Reviewing an antibody Fv against a bacterial biotin carboxyl carrier protein

The site on this target, the biotin carboxyl carrier protein subunit of a bacterial acetyl-CoA carboxylase, poses a mixed chemical problem. A run of acidic side chains lies beside an exposed tyrosine and a stretch of methionine, leucine and proline. A binder has to cover both kinds of surface while paying for any water it strips from the carboxylates. All structures here are computed, and every effect on binding is a judgement drawn from a predicted interface, with nothing measured.

Target sequence: MGNLVSPLAGNVWKINVSVGDVVEMDDEVIILEALKMETPIYASDAGTVVKIAVKEGESVSEDQVLVVIE

Starting Fv: VH: QVQLQESGPGLVAPSQSLSITCTVSGFSLTRRNVNWVRQPPGKGLEWLGMIDKEGDASYNSALKSRLSISKDNSKSQVFLKMNSLHTDDTARYYCARKIQGALAYWGQGTTLTVSS VL: DIVLTQSPASLSASVGETVTITCRASGNIFKMLAWYQQKQGKSPQLLVYSASKLEDGVPSRFSGSGSGTQYSLKINSLQPEDFGSYYCQHSLGYPYTFGGGTKLEIK

Folding the sequences together gives this model.
Amino acid sequence: MGNLVSPLAGNVWKINVSVGDVVEMDDEVIILEALKMETPIYASDAGTVVKIAVKEGESVSEDQVLVVIE
Amino acid sequence: QVQLQESGPGLVAPSQSLSITCTVSGFSLTRRNVNWVRQPPGKGLEWLGMIDKEGDASYNSALKSRLSISKDNSKSQVFLKMNSLHTDDTARYYCARKIQGALAYWGQGTTLTVSS
Amino acid sequence: DIVLTQSPASLSASVGETVTITCRASGNIFKMLAWYQQKQGKSPQLLVYSASKLEDGVPSRFSGSGSGTQYSLKINSLQPEDFGSYYCQHSLGYPYTFGGGTKLEIK
Repeated sequence: MGNLVSPLAGNVWKINVSVGDVVEMDDEVIILEALKMETPIYASDAGTVVKIAVKEGESVSEDQVLVVIE
Repeated sequence: QVQLQESGPGLVAPSQSLSITCTVSGFSLTRRNVNWVRQPPGKGLEWLGMIDKEGDASYNSALKSRLSISKDNSKSQVFLKMNSLHTDDTARYYCARKIQGALAYWGQGTTLTVSS
Repeated sequence: DIVLTQSPASLSASVGETVTITCRASGNIFKMLAWYQQKQGKSPQLLVYSASKLEDGVPSRFSGSGSGTQYSLKINSLQPEDFGSYYCQHSLGYPYTFGGGTKLEIK
């Protein structure tokens, strides 16, 4: 069980997963846009997506929870 | 076990084209990106480009007019092509797989010499 | 593109010394920085990712630190096997870039 948090402030450009998806370590879960760059956010552990706490287009802060994976 | 292995022509004349193949095992190209890096003799590492799991590529800004990266998922092969070779393209060429943005797995590399 | 500037370009040190290599980025890379060791004739090996996280199997005498635009790799109590070249690399987004390298030589 784990929270996938944002390493930086930015905007949610793309959410590549849905609730119920099985992910593996290093899967690209969310892409953020910061400083005109697309920054992938990777799953740190294998598991099932149980919650998506953000929406595409939303501004996020450093350490904000993006997705919960169990 | 994750492995990457490069194979290429070794010696190529200037103005010709390069084709290098990266054969991977222990992971699927449908789920993971592959990166290309080169190193001229006695010099540093230069990122060349990558191909993602969807087959879309990104390239080094200075080289992108001469580079093409493609893959065959069913053969577990990634292809690096470079046109209009110069002697400055002499280098060791690596393919690598990232974990968390860092290049954790590297092939042994293959040397390309561009010479008459 | 993000430019990474490593310093020093070369460094001589003795076994047992502590050394620090720096990497400066042309813009904030939010700790998305990796460090590699390369011994002559070998492929690079990952040492540190995410600025401060040690890759499995890397000795604890290696440590990374930094944030924003300033990052460092520290090697405590140098061992003979630590001599070689070191590179930083950012992963904020594509294109990735490497620093110019630091050659660490035995004094």

Numbering runs sequentially along each chain and follows no antibody scheme. Binder residues are marked heavy-chain or light-chain, and each variant is compared with the parent, meaning the best design so far.

In the starting model, heavy-chain R31, R32, N33, K98 and Q100 face the target's acidic stretch, E24 to E28, and its Y42 and A43. Light-chain F30, M32 and L92 lie against target P7, L8, L35, M37 and T39.

Variant 1. Relative to the parent, heavy-chain R31→Q with light-chain L92→V makes the Fv a poorer predicted binder. In the parent, heavy-chain R31 in CDR-H1 lies against target E24 and forms salt bridges with E24 and D27. Light-chain L92 in CDR-L3 rests on target M37 and hydrogen-bonds to T39 through its backbone. The variant cannot be placed reliably on the target, so its contacts are unknown. Glutamine gives up the charge and valine shortens the hydrophobic reach, and either could be responsible. Neither swap is kept.

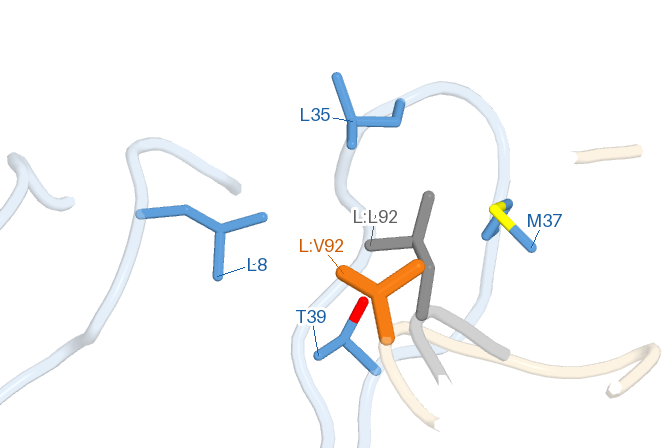
Light-chain L92→V is shown with target L8, L35, M37 and T39, with the old side chain gray, the new one orange and target residues blue. Here and below, any dashes link polar atoms that lie close in one sampled model; the text counts only contacts that most of the models share.

Variant 2. The combination of heavy-chain R97→L and light-chain N28→E is predicted to hurt binding badly. Heavy-chain R97 in CDR-H3 has no lasting contact with the target, and light-chain N28 in CDR-L1 only grazes target L35. The variant yields no trustworthy docked structure, and such thin contacts do not explain the loss. The arginine may support its loop from the base, or the Fv may suffer from becoming more negative opposite an acidic target. The parent stands.

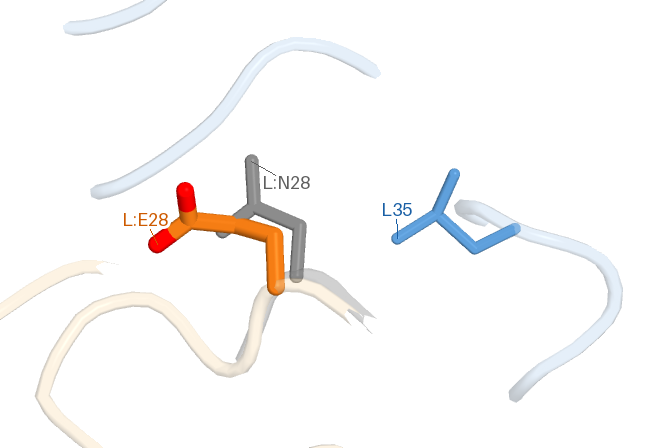
Light-chain N28→E is shown with target L35.

Variant 3. With heavy-chain K98→R, the modelled association seems to improve greatly. The lysine, in CDR-H3, forms a salt bridge with target E28 and both packs against and hydrogen-bonds to Y42. Arginine keeps those interactions with Y42 but pairs with target D26 instead, while heavy-chain N33 loses its hydrogen bond to E28. Since the charge is unchanged, the gain probably comes from geometry: the longer side chain and flat guanidinium group may be better suited to engaging a carboxylate and an aromatic ring at once. This variant becomes the parent.

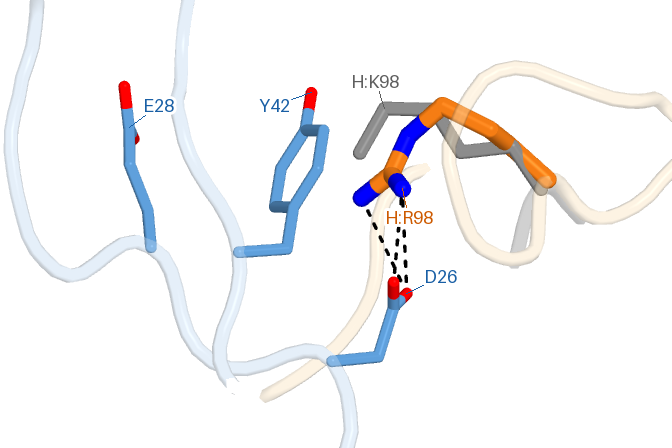
Heavy-chain K98→R is shown with target D26, E28 and Y42.

Variant 4. For light-chain M32→T, the predicted change in binding is a large decrease. The methionine, in CDR-L1, lies against target T39 in the parent, and with threonine the complex has no dependable arrangement. A short, branched, partly polar side chain plausibly cannot fill the space that flexible methionine occupies. Methionine stays.

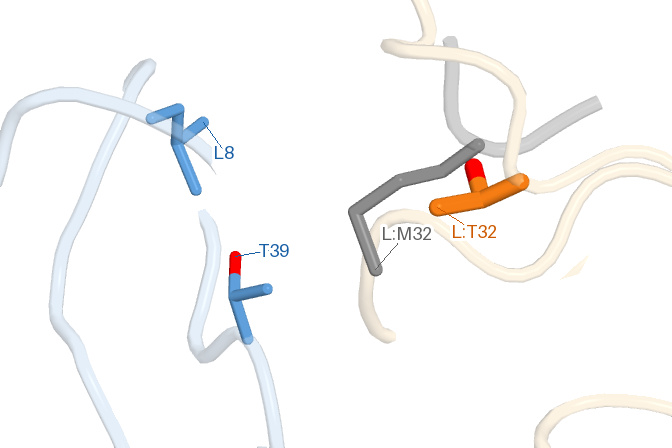
Light-chain M32→T is shown with target L8 and T39.

Variant 5. Compared with the parent, heavy-chain N33→D gives a better predicted binder. By now the CDR-H1 asparagine has no stable partner on the target, and the aspartate merely brushes target Y42. These contacts do not account for the gain, which is unexpected for an acid added near an acidic surface. It might help position nearby basic side chains of the Fv, but that is conjecture. The swap is carried forward.

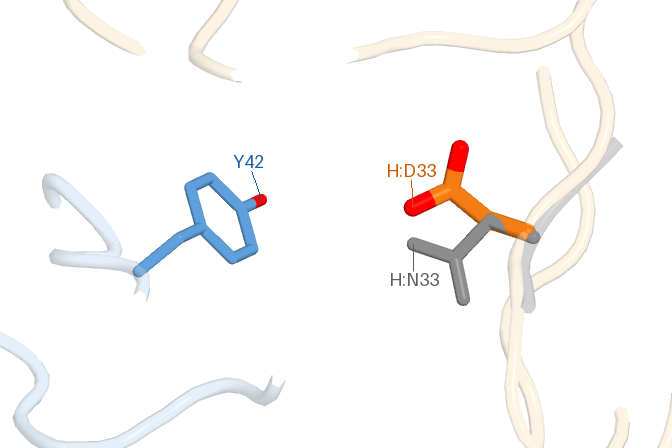
Heavy-chain N33→D is shown with target Y42.

Variant 6. Swapping heavy-chain D33→N and R98→F together is expected to weaken binding sharply. The restored asparagine hydrogen-bonds to target E28, but phenylalanine only skims D26 and Y42, where arginine has a salt bridge and close packing. A new salt bridge from heavy-chain K53 to target E28 and packing of heavy-chain I99 on D26 do not compensate. Reversing variant 5 presumably costs something, but this design is also variant 3 with only heavy-chain position 98 changed, which points to the lost arginine as a substantial cause. An aromatic ring appears to be no substitute for a cation here. The parent is unchanged.

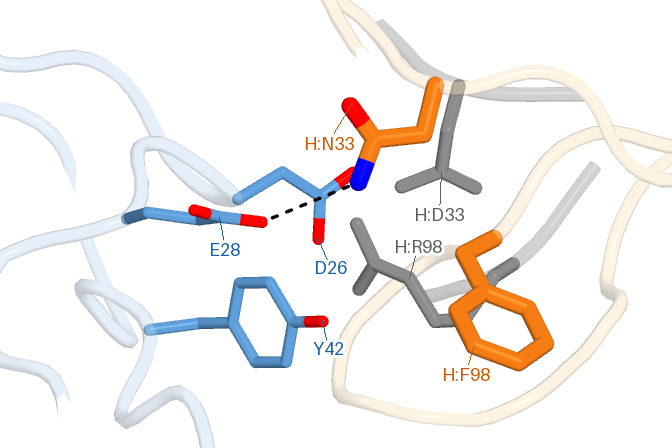
Heavy-chain R98→F and D33→N are shown with target D26, E28 and Y42.

Variant 7. With light-chain G93→V, the computed association seems to deteriorate severely. The glycine, in CDR-L3, lightly touches target M37 and E38. Valine packs against M37, but light-chain F30, M32 and L92 lose their packing on target L35, T39 and M37, respectively. Across the interface, heavy-chain K53 gains a salt bridge with target E28 and heavy-chain R98 a hydrogen bond to Y42, while heavy-chain E54 comes close to the like charge of E28. The added bulk probably wedges the light chain away or distorts its loop, so a local contact comes at the neighbours' expense. Glycine is retained.

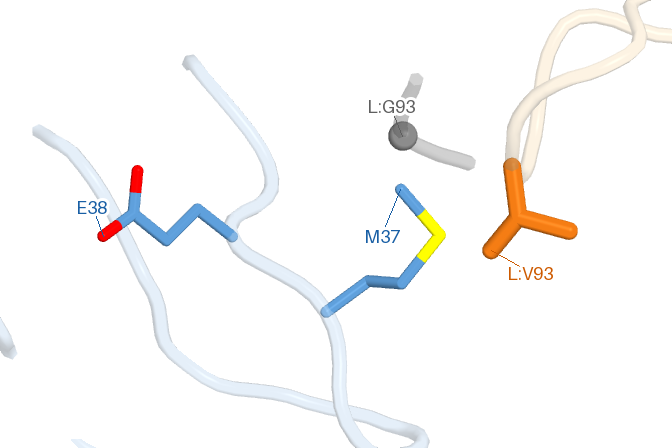
Light-chain G93→V is shown with target M37 and E38.

Variant 8. For heavy-chain R32→H, predicted binding shows a steep drop. This CDR-H1 arginine forms salt bridges with target E24 and D27, hydrogen-bonds to the backbone of M25 and lies against D26. Histidine keeps only glancing contact with M25 and D26. Being shorter and mostly uncharged at neutral pH, it apparently cannot reach or compensate the acidic cluster. Because this is a lone swap, it is direct evidence for the arginine, which stays.

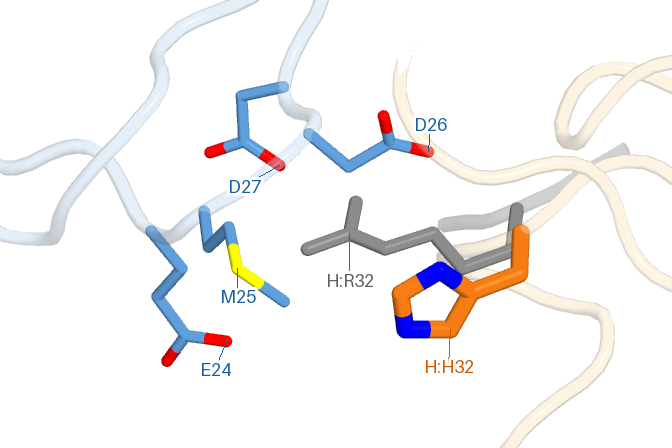
Heavy-chain R32→H is shown with target E24, M25, D26 and D27.

Variant 9. Relative to the parent, heavy-chain R31→M with R98→V makes a much poorer predicted binder. The swaps remove the salt bridges from heavy-chain R31 to target E24 and D27 and from heavy-chain R98 to D26, and no reliable binding geometry emerges. Hydrophobic side chains would leave these carboxylates without charged partners. That reading fits variants 1 and 6, although the cost cannot be divided between the positions. Both arginines remain.

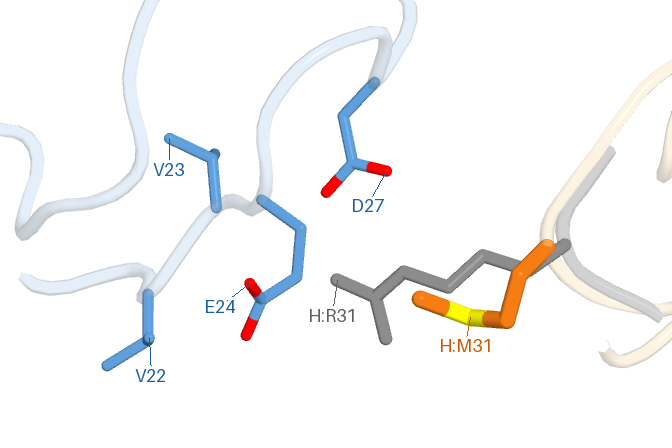
Heavy-chain R31→M is shown with target V22, V23, E24 and D27.

Variant 10. The pairing of light-chain N28→S and G93→E is predicted to hurt binding heavily. The original residues make only faint contact, the asparagine with target L35 and the glycine with M37 and E38, and the variant's placement is too uncertain to read. Glutamate would bring negative charge near target E38 and, like valine in variant 7, put a side chain where there may be no room. The serine could also contribute. Both swaps are dropped.

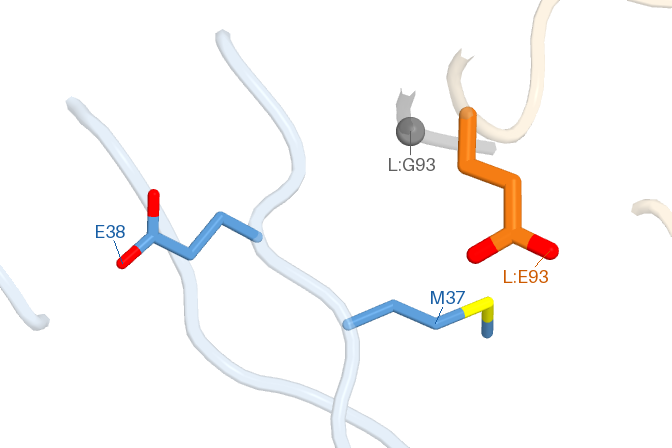
Light-chain G93→E is shown with target M37 and E38.

Variant 11. With heavy-chain K53→F and I99→F, the predicted association seems to improve. In the parent, the CDR-H2 lysine scarcely reaches target E28, and the CDR-H3 isoleucine scarcely reaches M25 and D26. Each phenylalanine packs against those same residues, and heavy-chain R98 regains its hydrogen bond to target Y42. The rings likely fill loose space, covering the methionine and the carbon portions of the acidic residues. Neither swap is tested alone, so the credit is shared, and both enter the new parent.

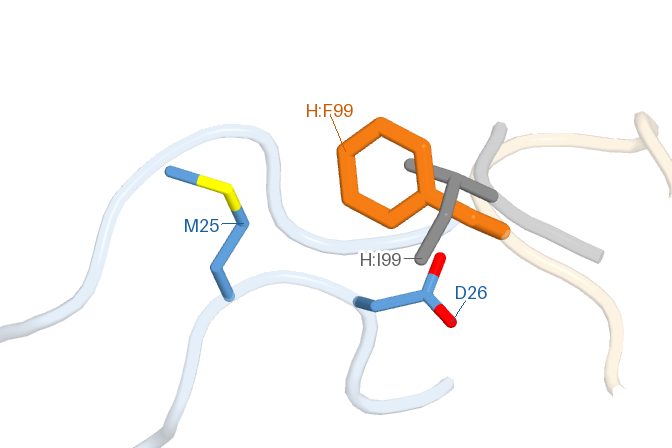
Heavy-chain I99→F is shown with target M25 and D26.

Variant 12. For heavy-chain E54→D with D56→K, both in CDR-H2, the predicted change in binding is essentially none. The glutamate forms a salt bridge with target K14, which the shorter aspartate does not sustain. The lysine just reaches target E38, whereas the aspartate it replaces has no persistent contact. Either both changes matter little or they offset each other. The parent is kept.

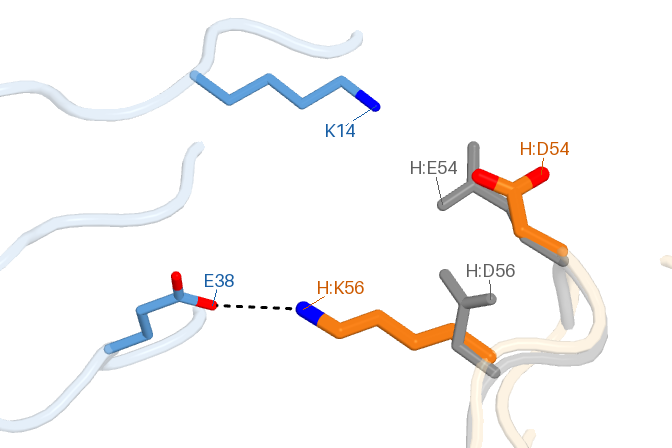
Heavy-chain E54→D and D56→K are shown with target K14 and E38.

Variant 13. Against the same parent, heavy-chain D56→K alone gives a roughly equivalent predicted binder. A position with no steady contact now forms a salt bridge with target E38, yet brings no clear benefit. Taken with variant 12, this suggests that the bridges to target E38 and K14 each count for little, perhaps because water competes well for exposed charges. The swap is not adopted.

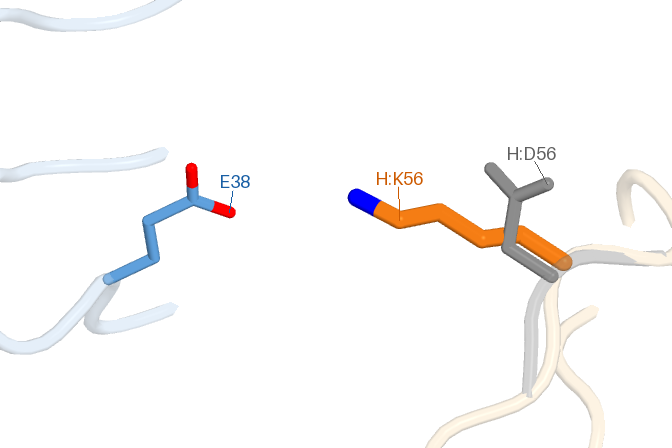
Heavy-chain D56→K is shown with target E38.

Variant 14. The heavy-chain A57→T swap is about neutral for predicted binding. Neither side chain at this CDR-H2 position stays in contact with the target, which probably explains the tolerance. Heavy-chain E54 moves near the like-charged target E28 without an evident penalty. The parent keeps alanine.

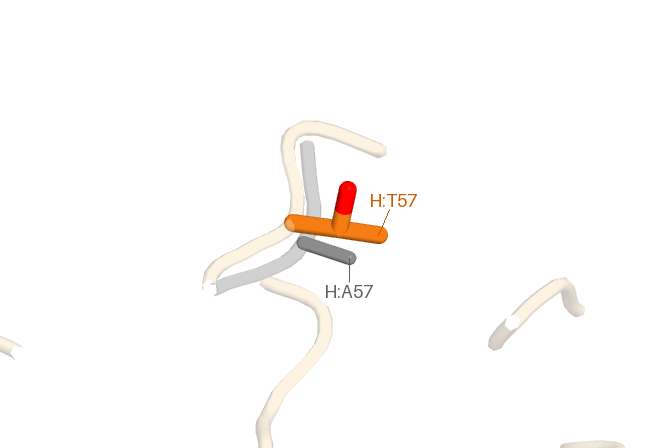
Heavy-chain A57→T is shown, with no target residue close enough to be drawn.

Variant 15. With light-chain E55→A, the modelled association seems to hold. This CDR-L2 position has no regular contact with the target before or after the swap. Removing a negative charge away from the interface apparently offers little, even against an acidic site. The parent stands.

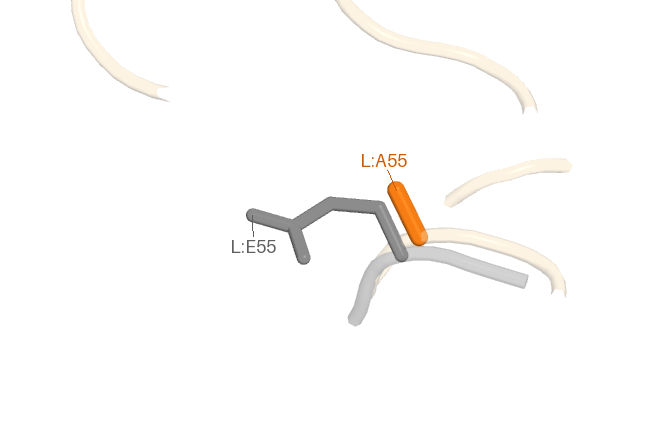
Light-chain E55→A is shown, with no target residue close enough to be drawn.

The best design overall is variant 11, which carries heavy-chain N33→D, K53→F, K98→R and I99→F and the original light chain. It is predicted to bind far better than the starting Fv, and its interface is modelled with confidence.

Final Fv: VH: QVQLQESGPGLVAPSQSLSITCTVSGFSLTRRDVNWVRQPPGKGLEWLGMIDFEGDASYNSALKSRLSISKDNSKSQVFLKMNSLHTDDTARYYCARRFQGALAYWGQGTTLTVSS VL: DIVLTQSPASLSASVGETVTITCRASGNIFKMLAWYQQKQGKSPQLLVYSASKLEDGVPSRFSGSGSGTQYSLKINSLQPEDFGSYYCQHSLGYPYTFGGGTKLEIK

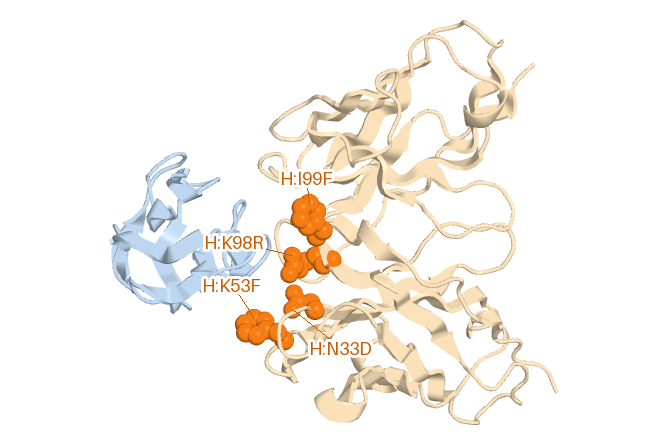
The whole final complex is shown with the target pale blue, the binder pale orange and the side chains that differ from the start as orange spheres.

The predictions favor arginine opposite the target's acidic stretch: heavy-chain R32 for E24 and D27, and heavy-chain R98 for D26 and Y42. Heavy-chain R31 also pairs with E24 and D27, though it is never swapped alone. Around them, the favored design has heavy-chain F53 on target E28 and F99 on M25 and D26, supported only as a pair, and heavy-chain D33, whose benefit is unexplained. Heavy-chain Q100 hydrogen-bonds to target D26 and the A43 backbone but is untested.

On the less polar side, the predictions favor a long hydrophobic side chain at light-chain M32, against target P7 and T39, and glycine at light-chain position 93. Light-chain F30 on target L8 and L92 on M37 and T39 complete this patch, without individual tests. The models argue against replacing the interface arginines with neutral residues, shortening light-chain M32, or crowding CDR-L3 near target M37 and E38. They also suggest caution with heavy-chain R97 and light-chain N28 despite their slight role in the contacts, and little return from salt bridges to target K14 or E38.